# Fitting a minibinder to a basic surface on a J domain-containing protein

A surface crowded with lysine and arginine poses a chemical problem. Each of those side chains offers a charged tip and a long, greasy stem, so a binder can meet it with an acid or lay something nonpolar alongside. This site, on a J domain-containing protein from Streptomycetaceae, mixes such residues with aromatic and small polar ones across strands and loops.

The target sequence is: MPETNPEQVECLHEIYDPNWDEPFEGYAIRRHRITKKTPKRIFYTDDWGRTYSLDRQRLEADGEIWDRVHNRRLYLREPELPQPPKRPSVAELKQRMADAHPDRGGNDAEFIAARQKYERARRMAAR

The starting binder, 84 residues long, is: MSAEFREVLRGLVEREREELLEYAGGPALFVLAVEILLQRAQEEVGIPPDDADYDELHDLLDEVENGEITAEEFLRRVDEIFAR

Predicted structure:
Amino acid sequence: MPETNPEQVECLHEIYDPNWDEPFEGYAIRRHRITKKTPKRIFYTDDWGRTYSLDRQRLEADGEIWDRVHNRRLYLREPELPQPPKRPSVAELKQRMADAHPDRGGNDAEFIAARQKYERARRMAAR
Amino acid sequence: MSAEFREVLRGLVEREREELLEYAGGPALFVLAVEILLQRAQEEVGIPPDDADYDELHDLLDEVENGEITAEEFLRRVDEIFAR
Repeated sequence: MPETNPEQVECLHEIYDPNWDEPFEGYAIRRHRITKKTPKRIFYTDDWGRTYSLDRQRLEADGEIWDRVHNRRLYLREPELPQPPKRPSVAELKQRMADAHPDRGGNDAEFIAARQKYERARRMAAR
Repeated sequence: MSAEFREVLRGLVEREREELLEYAGGPALFVLAVEILLQRAQEEVGIPPDDADYDELHDLLDEVENGEITAEEFLRRVDEIFAR
């Protein structure tokens, strides 16, 4: 039987965008330590020591709950992250390069940047 | 509920009572407004209170949200809890 480390703590999980004020680069998991359970409430704390409570029966029944006061969804078990935006295929990058060409109203800098992306992706795909 | 948490929450409810009653026709908005006051009290005091009265407050909020009691009945019941 596996033994648990006595220092291991039970956590709730939140999916968040670590770069919320920048271009989106994917989601991550934030963990919130569970500090107390009563028959009706689950208490958790953030990294700054603030304590919050949630409806235990709903959370345990659904595996997740919406915390409307803090506008966040909390998961009892670690959730799967949403897939990041699909990376452009080699064919899509080729089309973007063609669309950026000066003959189609693009400028040289846009075309060079698009070509570099296409050529990099093509080399990675040829491997 | 600790005496400190109770006194802070009582003060918040009293200051906001008129605004809370403006939400009485919208149970979801009323419940949210009360939950915000609960969180403000927790942030000011730093620790949520002893279990039984705190759980009872949340049971009463569930009853409001489910339409089982009115916002006015909730506030009356909360005042009884504050008096304990």

All structures and affinity changes here are computed predictions, with no binding measurements behind them. Each trial modifies the best design so far and is compared with it.

## Helix 2 and the loop that follows

Trial 1 combines Glu35Asp and Pro48Leu. The binder's Glu35 forms a salt bridge with target Arg68 and touches Val69, while Pro48 rests on target Phe43 and Thr51. Predicted affinity is lower, and the variant cannot be placed reliably. A shorter acid may fall short of Arg68, or the loop may need proline's rigidity; the pair leaves this open.

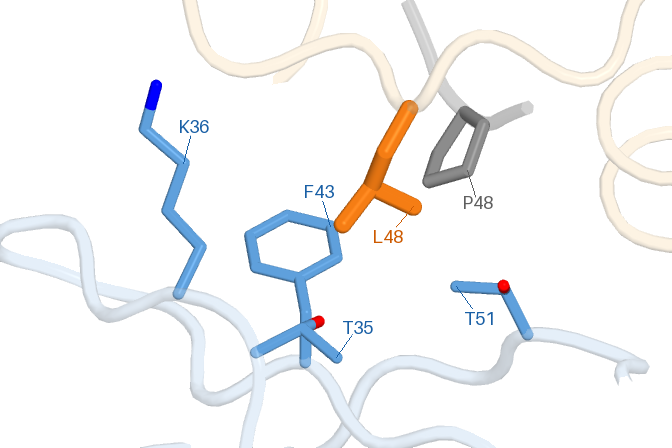
Pro48Leu near target Lys36, Phe43 and Thr51, with the old side chain gray, the new one orange and target residues blue. Only one of the repeated predictions is pictured each time, with dashes for its possible hydrogen bonds; the description keeps to bonds found in a majority of the models.

Trial 2 makes Glu35Lys alone, reversing the charge of the partner of target Arg68. This lowers predicted affinity and leaves the binding arrangement uncertain. Repulsion between lysine and arginine is the likely cause.

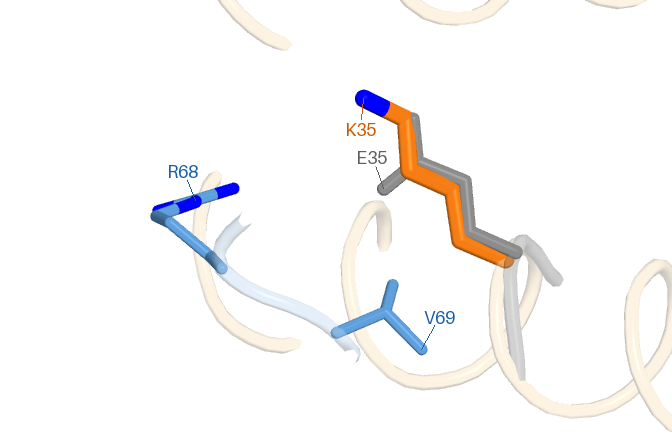
Glu35Lys beside target Arg68 and Val69.

Trial 3 pairs Gln39Met with Asp59His on helix 3. Gln39 lies against target Tyr52 and His70, and Asp59 makes a salt bridge with target Lys40. Predicted affinity falls, with no dependable model of the complex. Losing either the amide or the acid could be responsible.

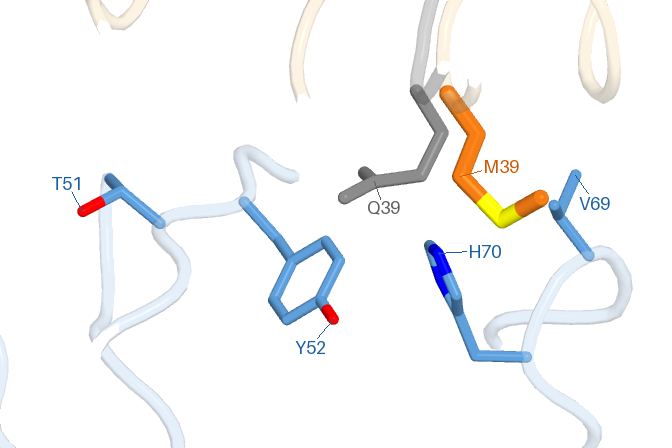
Gln39Met among target Thr51, Tyr52, Val69 and His70.

Trial 4, Glu43Ser, shortens a binder residue that is salt-bridged to target Arg50. Predicted affinity is about the same. Serine hardly reaches the arginine, suggesting that this ion pair contributes little. The starting design remains the best so far.

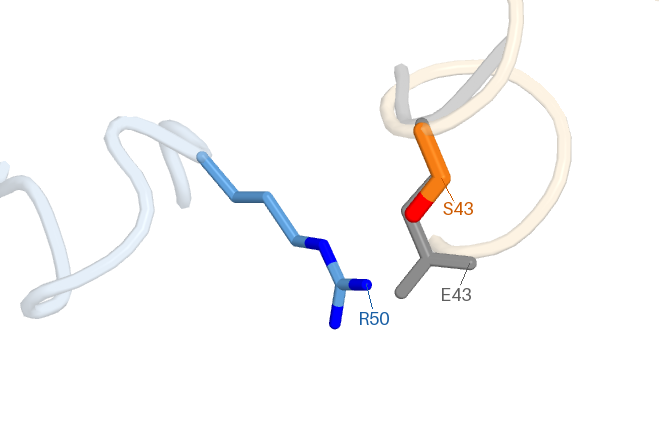
Glu43Ser next to target Arg50.

Trial 5 is Gln42Leu, where the glutamine only grazes target Thr51 and Tyr52. Predicted affinity is higher, and Leu42 is carried forward. It settles against target Phe43, Thr51, Tyr52 and Ser53, probably because a nonpolar side chain covers this partly aromatic strand surface better than an amide. Nearby, binder Ile36 meets target Val69 and the Gly46 backbone hydrogen-bonds to target Thr51, while the bridge to Arg50 disappears.

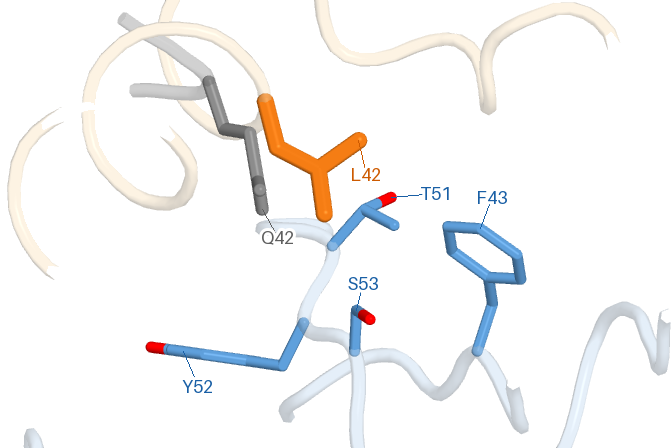
Gln42Leu with target Phe43, Thr51, Tyr52 and Ser53.

Trial 6 tests Gln39Lys. By now Gln39 hydrogen-bonds to the backbone of target Thr51 and nestles against Tyr52, Val69 and His70. Predicted affinity is far lower, and no trustworthy placement emerges. Lysine presumably cannot reproduce the amide's hydrogen bonding, and it brings a charge into a close-fitting spot.

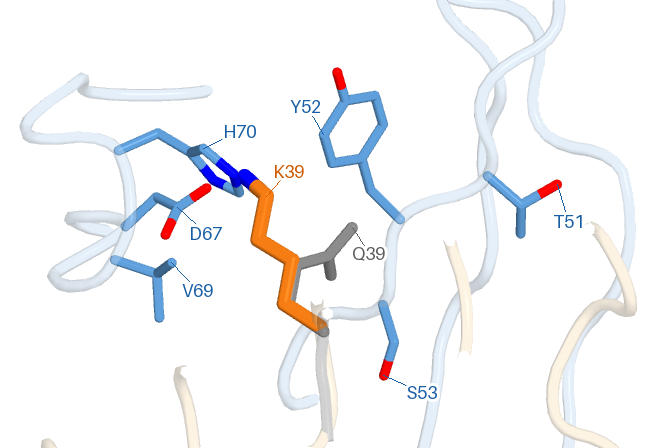
Gln39Lys, laid onto the earlier design's pose, near target Thr51, Tyr52, Val69 and His70.

## The loop and helix 3 against target Lys36 to Phe43

Trial 7, Asp51Pro, replaces a binder loop residue that pairs with target Lys36 and touches Thr38. Predicted affinity barely moves, so Asp51 stays. Proline retains the Thr38 contact without the salt bridge, which therefore looks dispensable.

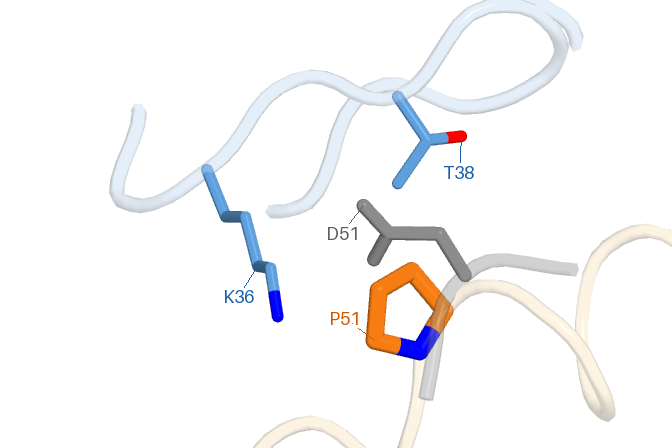
Asp51Pro beside target Lys36 and Thr38.

Trial 8 changes the same aspartate, as Asp51Gln, together with Asp55Tyr. The binder's Asp55 hydrogen-bonds to target Thr38 and to the backbone of Lys40, against which it also rests. Predicted affinity drops steeply, leaving no reliable model of binding. Since position 51 tolerates proline, suspicion falls on putting a bulky ring in place of a small hydrogen-bond acceptor at 55, though that replacement is not isolated.

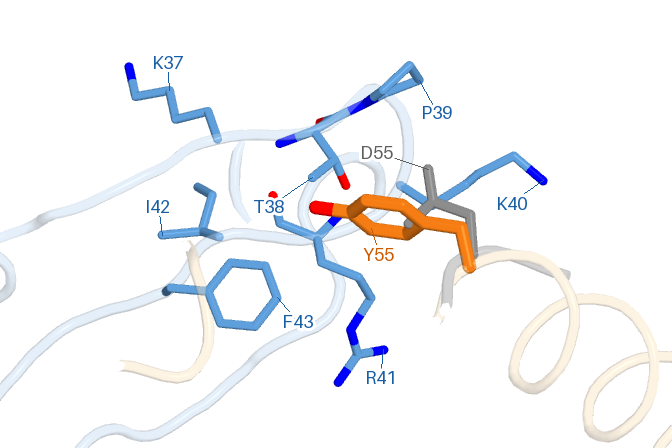
Asp55Tyr, laid onto the earlier design's pose, near target Thr38, Pro39, Lys40 and Arg41.

Trial 9 is His58Gln. The histidine lies along target Arg41 and hydrogen-bonds to it. The variant has lower predicted affinity. Glutamine keeps both interactions, so local contacts do not explain the decline. Binder Ile36 loses target Val69 and Leu42 loses Thr51, hinting that the ring helps seat the whole binder.

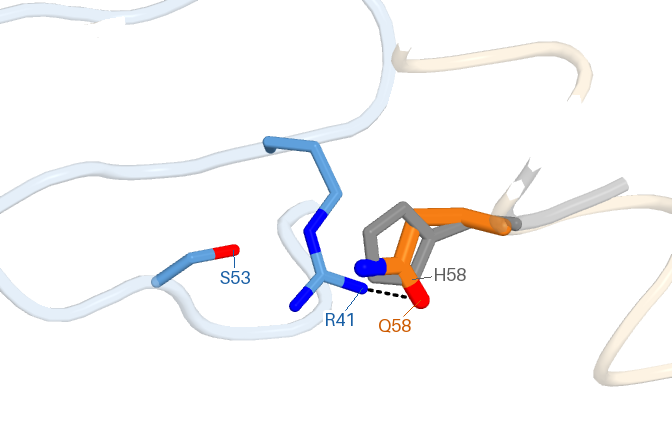
His58Gln with target Arg41 and Ser53.

Trial 10 combines Tyr54Trp and Asp55Phe. Binder Tyr54 covers target Arg41, Phe43 and Ser53 and hydrogen-bonds to the serine, while Asp55 grips the Thr38 to Lys40 loop. Predicted affinity is much lower, and the complex is poorly defined. Both replacements add bulk and remove hydrogen-bonding oxygens, so either could be the cause.

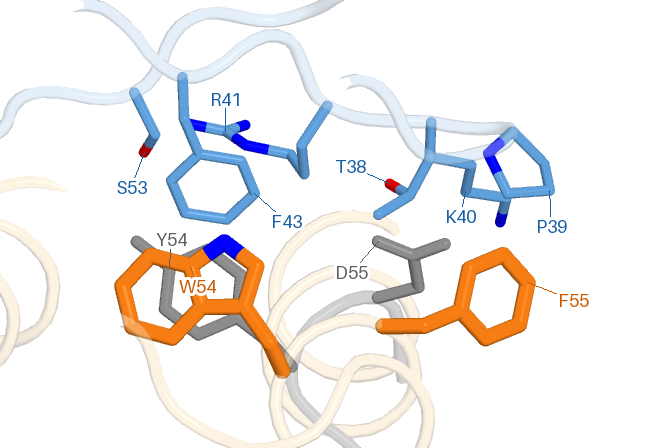
Tyr54Trp and Asp55Phe near target Thr38, Lys40, Arg41, Phe43 and Ser53.

Trial 11 joins His58Gln, opposite target Arg41, to Leu32Tyr on helix 2, where leucine touches target Arg68. Predicted affinity goes down. Both new residues keep those contacts, but binder Ile36 loses target Val69, and Leu42 and Tyr54 no longer pack against target Ser53. His58Gln is unfavorable alone, so all that can be said of Tyr32 is that it provides no rescue.

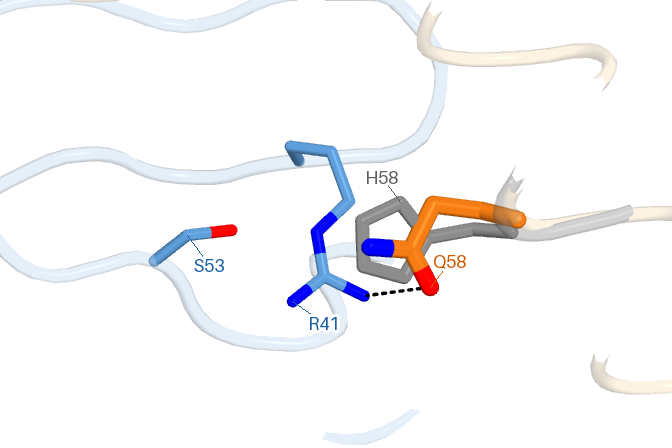
His58Gln alongside target Arg41 and Ser53.

Trial 12 is Ile47His, at a binder loop position with no consistent target contact. Predicted affinity rises, and His47 joins Leu42 in the best design so far. Histidine only brushes target Thr51, while neighboring Pro48 regains contact with that threonine and Gly46 loses its hydrogen bond to it. The loop may sit more favorably, but the contacts give no clear explanation.

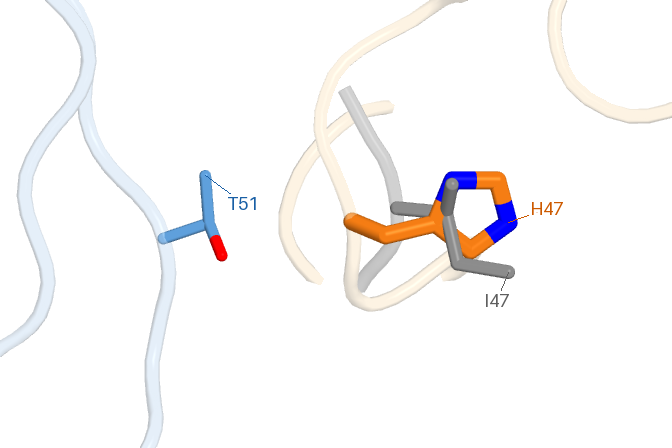
Ile47His near target Thr51.

Trial 13 makes Asp50Arg and Tyr54Leu. Asp50 is at the fringe of target Lys36, and Tyr54 still spans target Arg41, Phe43 and Ser53. The pair gives far lower predicted affinity and no credible placement. Leucine lacks tyrosine's flat ring and hydroxyl, and arginine puts positive charge near a lysine. Either could be costly.

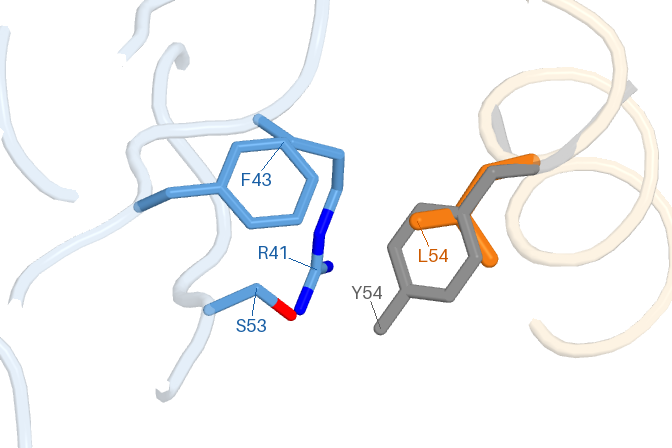
Tyr54Leu with target Arg41, Phe43 and Ser53.

## Around target Lys40 and Thr51

Trial 14 combines Leu57Ile and Asp59Tyr. Leu57 has no regular contact with the target, whereas Asp59 forms a salt bridge with its Lys40. Predicted affinity is far higher, and both replacements are kept. Ile57 also makes no lasting contact, but Tyr59 lies against Lys40. Binder His58 now touches that lysine too, and Asp62 takes over the salt bridge. The likely benefit is that the rings cover the lysine's stem while its tip still finds an acid.

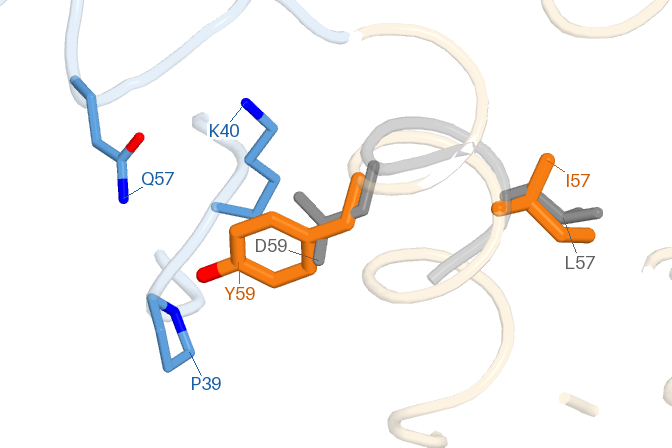
Asp59Tyr and Leu57Ile with target Pro39, Lys40 and Gln57.

Trial 15, His47Pro, replaces the histidine that skims target Thr51. Predicted affinity is essentially unchanged, and His47 stays. Proline makes fuller contact with Thr51, but Pro48 gives up its own, and the loop's bonds to target Lys36 are reshuffled. These exchanges seem to cancel.

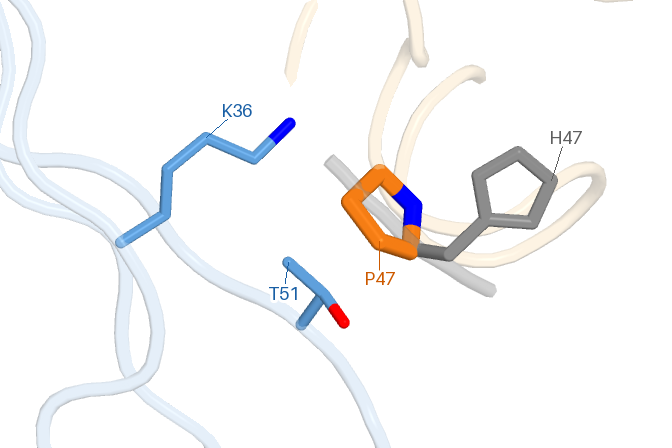
His47Pro near target Lys36 and Thr51.

Trial 16, Tyr59Asp, removes the ring lying on target Lys40 while retaining Ile57. Predicted affinity falls sharply. Aspartate restores its salt bridge, yet binder His58 loses contact with Lys40 and Asp55 loses its hydrogen bond to that residue's backbone. This reversal credits Tyr59 for the earlier gain: here, aromatic packing appears to be worth more than an ion pair.

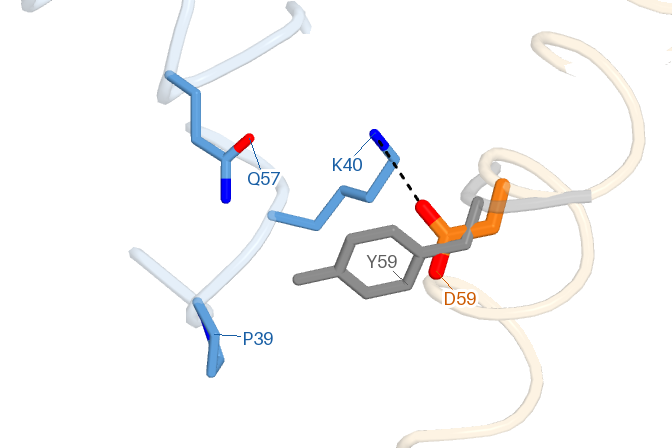
Tyr59Asp with target Pro39, Lys40 and Gln57.

## The target's Arg58 and Arg68 side

Trial 17 is Asp62Gln. The binder's Asp62 bridges to target Lys40 and Arg58, although it also sits near the target's negatively charged Asp55. Much lower predicted affinity follows. Glutamine makes neither bridge and only grazes that aspartate, and binder His58 again loses Lys40. Attraction to the basic residues evidently outweighs the nearby repulsion.

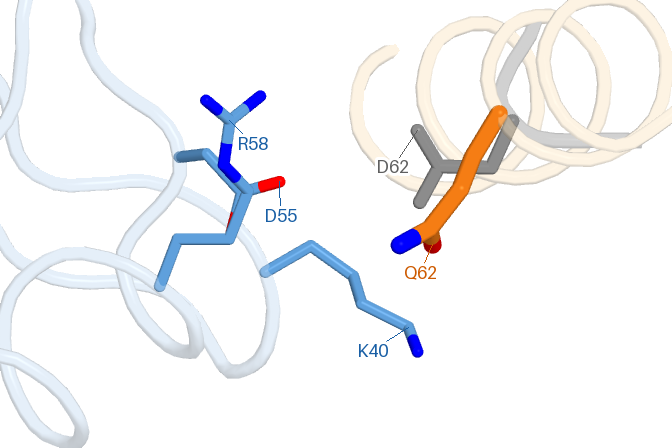
Asp62Gln among target Lys40, Asp55 and Arg58.

Trial 18, Leu32Ile, reshapes a side chain that touches target Arg68 and Val69. There is little difference in predicted affinity, and Leu32 is retained. Isoleucine keeps Arg68, but both it and binder Ile36 lose Val69, suggesting some latitude in the packing at this edge.

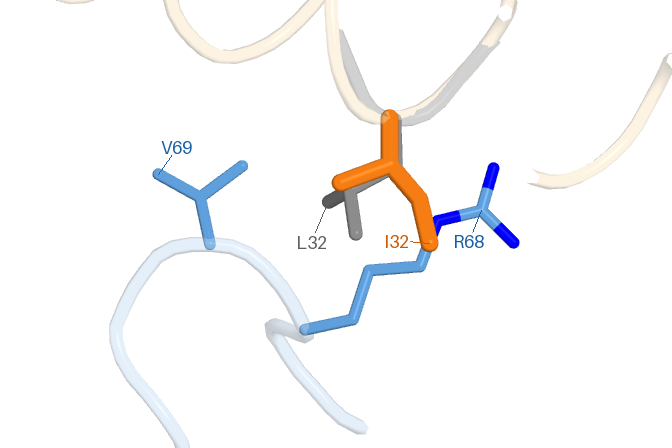
Leu32Ile beside target Arg68 and Val69.

Trial 19 applies Glu35Lys to the current binder, in which Glu35 still pairs with target Arg68. Predicted affinity is far lower, with no reliable arrangement of the two proteins. The gains elsewhere apparently cannot offset placing a positive charge opposite this arginine.

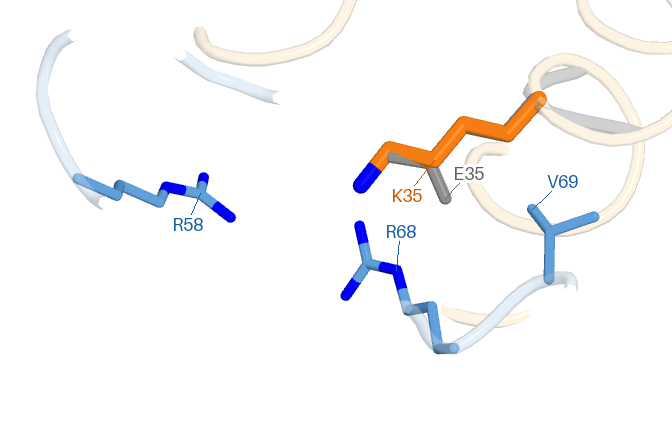
Glu35Lys, laid onto the earlier design's pose, near target Arg58, Arg68 and Val69.

## What this target wants from a binder

The best design overall comes from trial 14 and carries Gln42Leu, Ile47His, Leu57Ile and Asp59Tyr. Its interface is modelled with confidence, and its predicted affinity is far higher than the starting binder's.

Its sequence is: MSAEFREVLRGLVEREREELLEYAGGPALFVLAVEILLQRALEEVGHPPDDADYDEIHYLLDEVENGEITAEEFLRRVDEIFAR

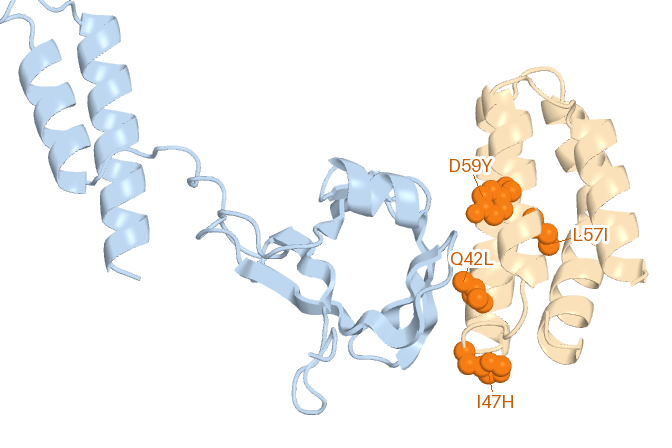
The final complex, with the target pale blue, the binder pale orange and side chains that differ from the start as orange spheres.

The predictions favor acids in particular places: binder Glu35 opposite target Arg68, and Asp62 between target Lys40 and Arg58. Binder Glu65 also bridges to Arg58 and Arg68 but is untested. The salt bridges from binder positions 43 and 51 appear optional.

They also favor covering nonpolar surface, with Leu42 on target Phe43 and Tyr52, Tyr59 along target Lys40, and histidine rather than glutamine at 58 against target Arg41. Binder Gln39 supplies an amide for the backbone of target Thr51. Pro48, Tyr54 and Asp55 look worth preserving for their packing or hydrogen bonds, although each is changed only in pairs. At binder position 47, histidine is preferred to isoleucine, and proline serves about as well.

The predictions argue against lysine at binder positions 35 and 39, a neutral amide at 62 and, less certainly, bulky rings at 55. They also disfavor aspartate at 59, where a ring lets the binder cover the stem of target Lys40 while Asp62 meets its charge.